The target is a Sel1 repeat family protein from Streptomycetaceae.

Target sequence: MGIAVPSWRVFPEGVPDRELLERGDQAAEAGDLISAGNWYFHAKRRGSMEGRDKARGLRPQLEHLADQGNLDAKVLVAGLLLERGEDLSLAVSLLETAAEADVIEGMRELGFVLAGGIGVALNPGRANELYRAAAEAGDGYAAFNLAVNFYRGYGTGKSFREFAKWLQVAGDLGIPEACAVLGDQCAKKGLDDDSLQWYLRAAKSSHVPAMLVAARRYRDGIGTPIDPVQAVRWFLTPLDRGNGDGIHDALELASSMTVEQIREAGRLSGHLDEAELLLRGR

Starting minibinder: RNLTPYFHILYYFLGDNSFALFLKIFFSDEDDEEKFQKLLEILKKEGKDNPIIKKVYEEVAKQ

The predicted pose of the binder on its target:
Amino acid sequence: MGIAVPSWRVFPEGVPDRELLERGDQAAEAGDLISAGNWYFHAKRRGSMEGRDKARGLRPQLEHLADQGNLDAKVLVAGLLLERGEDLSLAVSLLETAAEADVIEGMRELGFVLAGGIGVALNPGRANELYRAAAEAGDGYAAFNLAVNFYRGYGTGKSFREFAKWLQVAGDLGIPEACAVLGDQCAKKGLDDDSLQWYLRAAKSSHVPAMLVAARRYRDGIGTPIDPVQAVRWFLTPLDRGNGDGIHDALELASSMTVEQIREAGRLSGHLDEAELLLRGR
Amino acid sequence: RNLTPYFHILYYFLGDNSFALFLKIFFSDEDDEEKFQKLLEILKKEGKDNPIIKKVYEEVAKQ
């Protein structure tokens, strides 16, 4: 096949949600609905409600493409059905068709429904075969799911070696959840420098829980010198998603920071208005 | 007691903060019964506002 690999197939590590949505919008405007849907799904999978809503908005057009035989559209339609818990047997049928044709995302998503028994009888052994095939083709989410199954011996024998291997593959691909698990594991071993670096990779891909962990590490000097500017930066960054869970901790830190430090954190987080509120409320 | 089918179901349906908490429980050194009770607490809390999670809670509670 002489077709170039679509840019959305590579996990967009470090790309903020706003840019993922812009890429989706540009693709939709150009009539490239497969790219649009996949960019919106990247945002949705990381927790973006706008990405979810925009992906849902493509459904009639994606259904038309799927009915015409487009395999990537079949995977996207199945994802929309699964999200709503609707027509689960149809979702599985669409994924089976795509996976049979070796569509990477189809193999991963079919593995997901087989592992969870969603619209189909549980078959964790087959799920692991599909996850392995997708992971070997570069799908980081499939690698992460396979790692989880080796950790528990689900559809396979327990294997710490295979768990560590596939977790590392997923983490190296920048999958935020894998990065968070690697960060946790480093912390358990007392490798606090390495632990923070893993959390920062997840945080830079808009993973809110990792942002808050990184913020606390900078606040408390764990794996880093104490750095209140970075701490407040990461306490504020969840506001990208309308998440205010870090604001109280940012306000507490602000009482011991200079005006210049608080404004720098506002700039780094992209939340200058909130930084001004911290100045007034300290 | 096998938490792994619930990992795959919940990965799709839990919000980020609750899934992150689930992952910490899933990979903790606690025994499976302690993990199961903590999972029940997450599901009960989240199920108040999410009908899909409420159905999962009801199925898990039957265990």

Nothing here comes from laboratory measurement: every structure and outcome is a computed prediction.

What does G15P do, in a binder loop where Gly15 has no lasting contact with the target? The candidate ranks better and becomes the working design. Pro15 makes no steady contact either, but binder Phe13 now meets target Leu82 and Glu83, and binder Phe19 meets target Glu177. Proline may stiffen the loop and so position its neighbours.

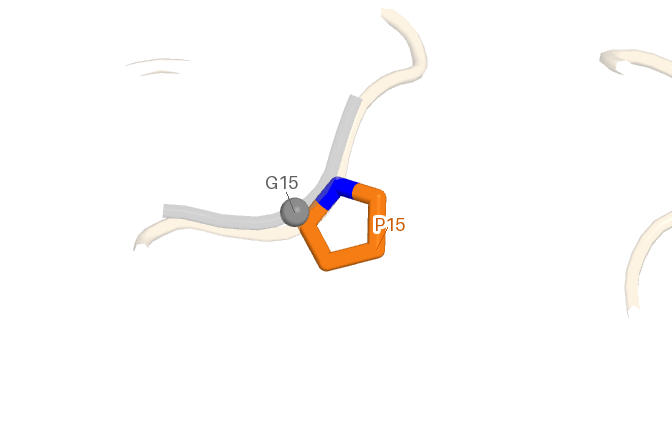
G15P, with the old residue gray and the new one orange; target residues, blue in close-ups, are too distant to appear. Here and below, any dashes link polar atoms that lie close in one sampled model; the text goes by what most predictions agree on, which may be fewer bonds.

Binder His8, in helix 1, lies against target Ala115, Tyr131 and Asn145 and hydrogen-bonds to Tyr131 and Asn149. How does H8Q fare? It falls far behind in the prediction, and the binder cannot be placed reliably. In this setting, flexible glutamine may not reproduce the ring's packing and hydrogen bonds.

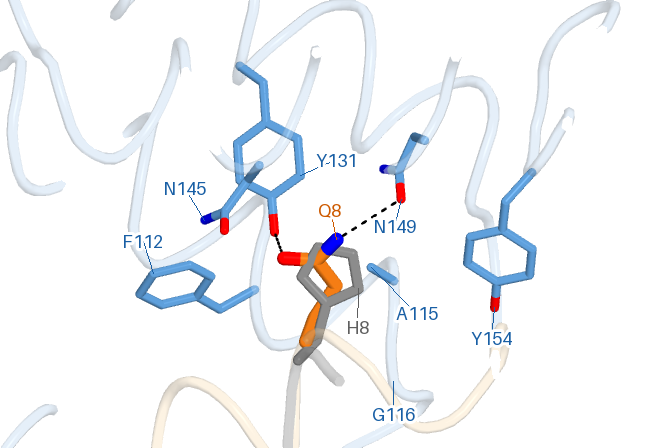
H8Q, with target residues including Tyr131, Asn145 and Asn149.

What about N2M, where the binder's loop residue Asn2 only grazes target Arg152 and Tyr154? The calculation strongly disfavors it and yields no dependable arrangement of the complex. Such faint contacts do not explain the loss.

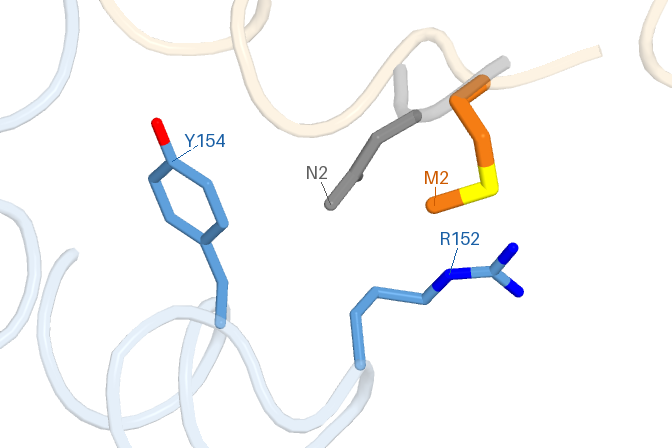
N2M beside target Arg152 and Tyr154.

Thr4, in the binder's helix 1, rests against those same target residues. What follows from T4L? The candidate ranks far worse, with its placement uncertain. Leucine may be too bulky here, and it lacks threonine's hydroxyl for pairing with polar neighbours.

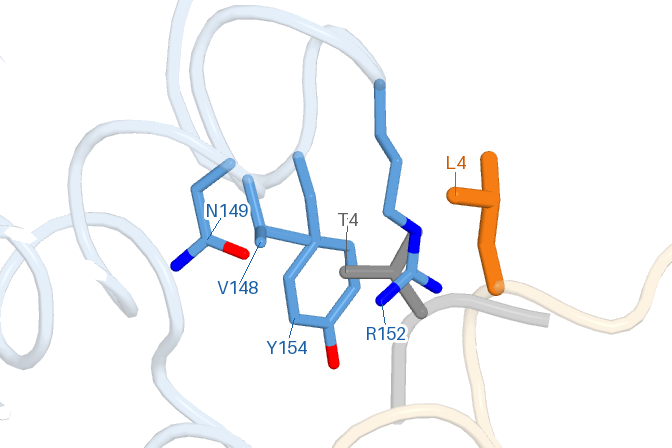
T4L among target Val148, Asn149, Arg152 and Tyr154.

Further along helix 1, binder Tyr12 touches target Leu82, Glu83 and Phe112 and hydrogen-bonds to the backbone of Gly79. What does Y12R bring? It is predicted to improve binding greatly, and it joins Pro15 in the working design. Arg12 keeps contact with target Phe112 and forms a salt bridge with Glu109, which probably outweighs lying against the positive Arg45. Elsewhere, binder His8 gains a hydrogen bond to target Asn145, while binder Phe13 leaves target Leu82.

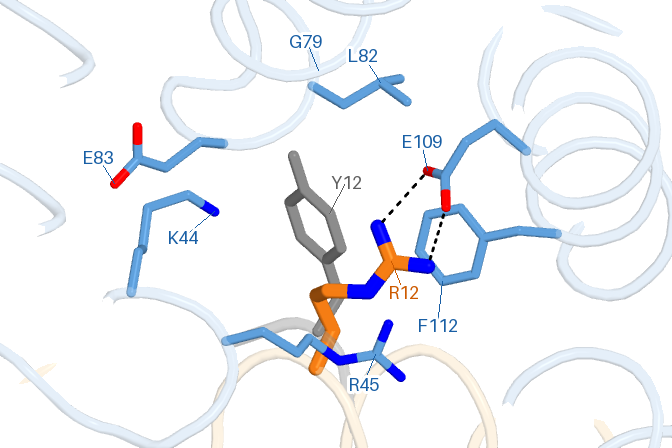
Y12R, with target residues including Arg45, Glu109 and Phe112.

In helix 2, binder Asp16 sits against target Pro209 and forms a salt bridge with Arg241. How does D16M compare? It comes out far behind. The binder shifts, and Met16 lies against target Arg46, Pro176 and Ser206, with a backbone hydrogen bond to Arg45. Losing the charge pair probably removes an anchor.

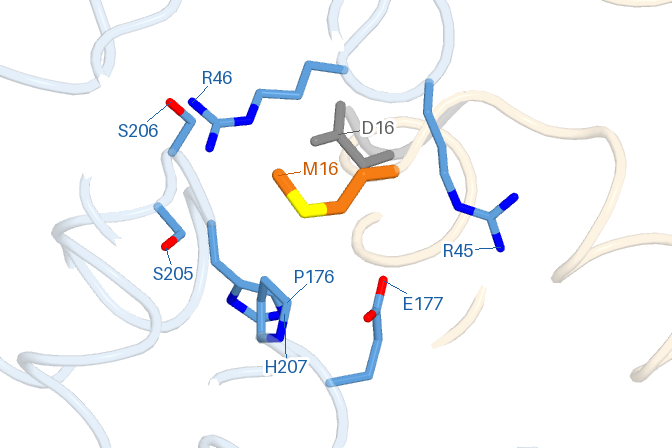
D16M near target Arg45, Arg46, Pro176 and Ser206, with the earlier binder overlaid on the candidate.

Binder Phe7 in helix 1 contacts target Phe144 and Val148, while binder Leu23 in helix 2 contacts target Phe144 and Glu177. What happens with F7V and L23F together? The pair is heavily disfavored, leaving no trustworthy bound position. Valine may open a gap, or the new ring may crowd the shared patch, but their effects cannot be separated.

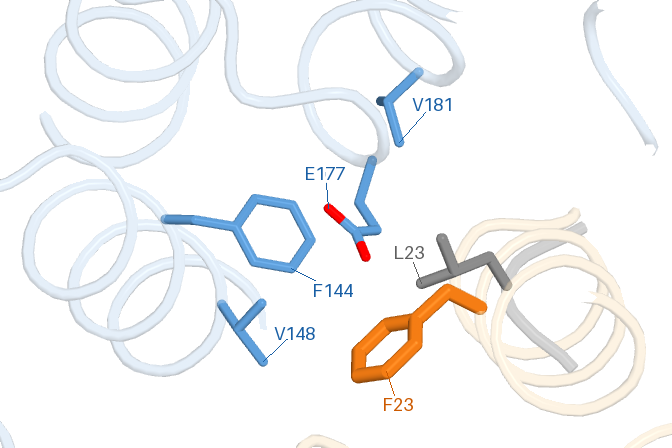
L23F with target Phe144, Val148, Glu177 and Val181.

Phe19, in the binder's helix 2, leans on target Glu177. What is the effect of F19Q? It is expected to reduce affinity sharply. Gln19 hardly reaches Glu177, and a salt bridge gained between binder Asp32 and target Arg152 does not compensate. Even beside a charged residue, a broad ring may offer more than a polar group.

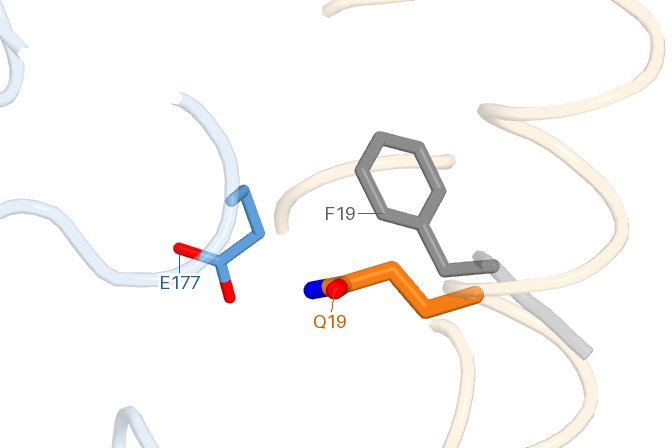
F19Q next to target Glu177.

Binder His8 now nestles among target Phe112, Ala115, Tyr131 and Asn145, hydrogen-bonding to Asn145 and Asn149, while binder Ile52 in helix 4 just brushes target Glu83. Where do H8Y and I52R lead? The candidate ranks about level, so neither change is kept. Tyr8 hydrogen-bonds to target Asn149 and the backbone of Asn145 and reaches Gly116 and Tyr154, while binder Arg52 only skims target Gly85. Gains may be offset as binder Thr4 loses target Arg152 and binder Ile9 loses target Ile118.

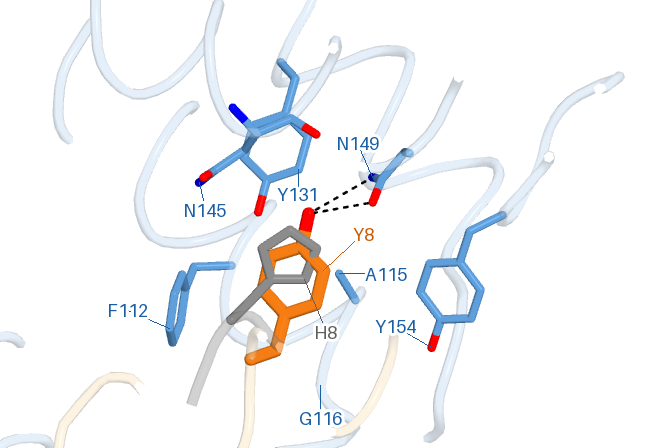
H8Y, with target residues including Gly116, Asn145, Asn149 and Tyr154.

What if D16Y puts a ring in place of the binder aspartate that meets target Pro209 and Arg241? This is predicted to impair binding severely. Tyr16 settles against target His207 instead, and binder Arg12 loses its packing with target Arg45. The new contact seems a poor exchange for the salt bridge.

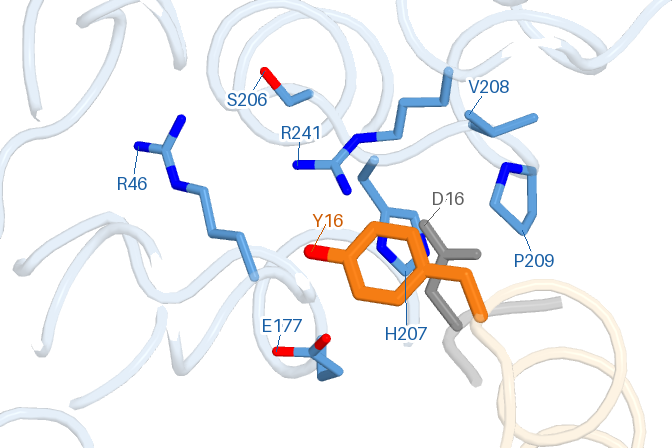
D16Y, with target residues including His207, Pro209 and Arg241.

How does H8L play out, given binder His8's hydrogen bonds to target Asn145 and Asn149? It ranks far worse, and no convincing docked arrangement emerges. Leucine's side chain cannot hydrogen-bond, which likely matters in this partly polar pocket.

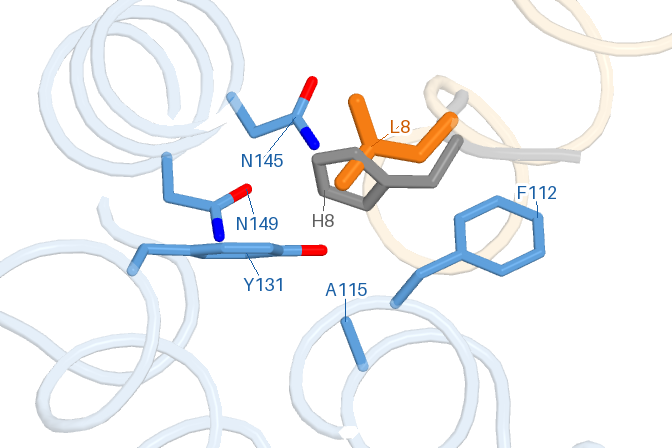
H8L among target Phe112, Ala115, Tyr131, Asn145 and Asn149.

Binder Phe7 covers target Phe144 and Val148, and binder Phe27, in helix 2, fits against target Tyr151, Phe163 and Val181. What comes of F7I with F27I? The prediction puts this candidate far behind and leaves its position unresolved. Isoleucine is hydrophobic too, but may lack the reach and flat face needed at one or both sites.

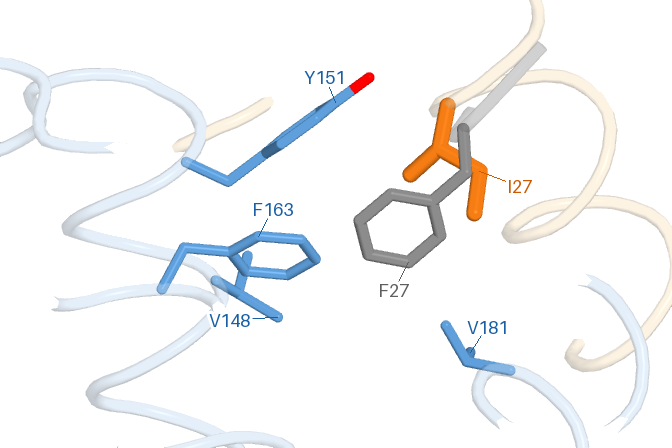
F27I, overlaid on the earlier design's pose, with target Val148, Tyr151, Phe163 and Val181.

In helix 1, binder Tyr11 touches target Tyr141, Phe144 and Glu177, hydrogen-bonding to the last, while binder His8 bonds to target Asn145 and Asn149. What do H8Q and Y11F do together? They come out ahead in the prediction, and both enter the working design. Gln8 lies against target Phe112 and Asn145, and Phe11 keeps the tyrosine's packing partners and adds target Arg45. Neither retains the hydrogen bonds, so the contacts do not readily explain the gain. H8Q ranks far worse in the earlier setting, which suggests that glutamine depends on binder Phe11, Arg12 or both.

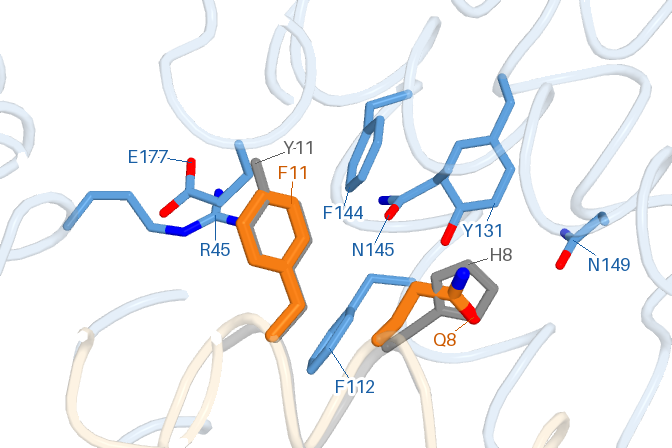
Y11F and H8Q, with target residues including Arg45, Phe112, Phe144, Asn145 and Glu177.

Binder Gln8 touches target Phe112 and Asn145, and binder Arg12 touches target Phe112 and pairs with Glu109. What results from restoring the starting residues with Q8H and R12Y? The calculation disfavors this by a wide margin and cannot settle where the binder sits. The lost salt bridge is a plausible cause, though it is not isolated. The candidate also differs from the first one only by Y11F, so that change does not appear helpful in every setting.

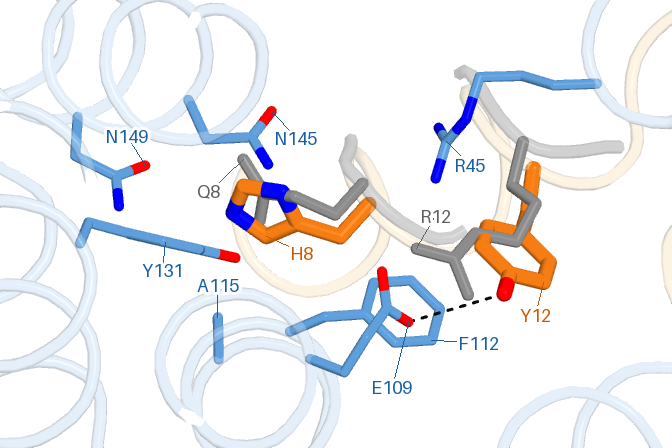
Q8H and R12Y, with target residues including Glu109, Phe112 and Asn145.

With binder Asp16 still against target Pro209 and paired with Arg241, how does D16F do? It ranks worse. Phe16 finds target Arg46, Glu177 and Ser206, but the Arg241 salt bridge disappears, as does the one between binder Lys24 and target Asp184. Added packing again seems unable to replace charge pairing.

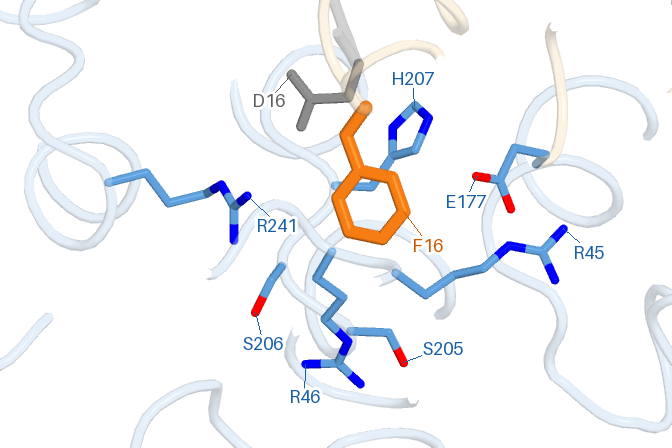
D16F, with target residues including Arg46, Glu177, Ser206 and Arg241.

Binder Arg12 and Asp16 pair with target Glu109 and Arg241, respectively. What happens under R12Y and D16S? Predicted affinity drops steeply. Tyr12 touches only target Phe112, Ser16 scarcely reaches target Pro209, and binder Ile9 parts from target Phe112. Removing both salt bridges is the likely reason, although each change's share is unknown.

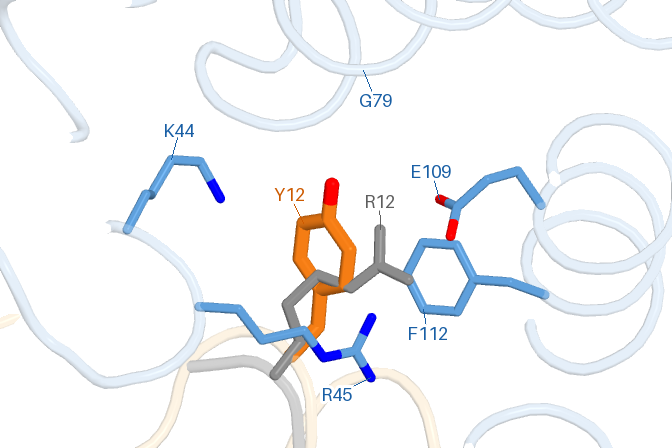
R12Y, with target residues including Arg45, Glu109 and Phe112.

The best design overall carries G15P, Y12R, H8Q and Y11F. It ranks far better than the start, and its interface is predicted with confidence.

Final sequence: RNLTPYFQILFRFLPDNSFALFLKIFFSDEDDEEKFQKLLEILKKEGKDNPIIKKVYEEVAKQ

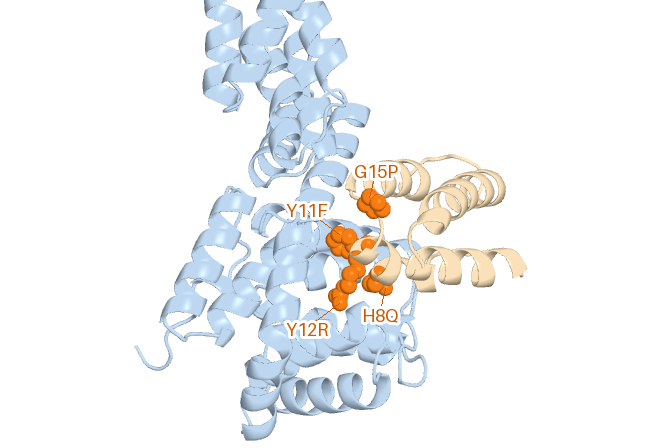
The whole final complex, with the target pale blue, the binder pale orange and the side chains that differ from the start as orange spheres.

Against this target, the predictions favor a binder whose first two helices combine charge pairs with broad hydrophobic packing. They prefer arginine at binder position 12, facing target Glu109, and aspartate at 16, facing target Arg241. They also favor keeping binder Phe19 against target Glu177 and, on evidence from paired changes only, Phe7 and Leu23 around target Phe144 and Phe27 against target Tyr151, Phe163 and Val181.

Around that core, the calculation favors the binder's small polar Asn2 and Thr4 and a proline in the loop at 15. Position 8 appears to suit a side chain with a polar group, with glutamine favored only alongside Phe11 and Arg12. The predictions argue against leucine at 4 or 8, against shrinking the interface phenylalanines, and against trading either salt bridge for an uncharged side chain.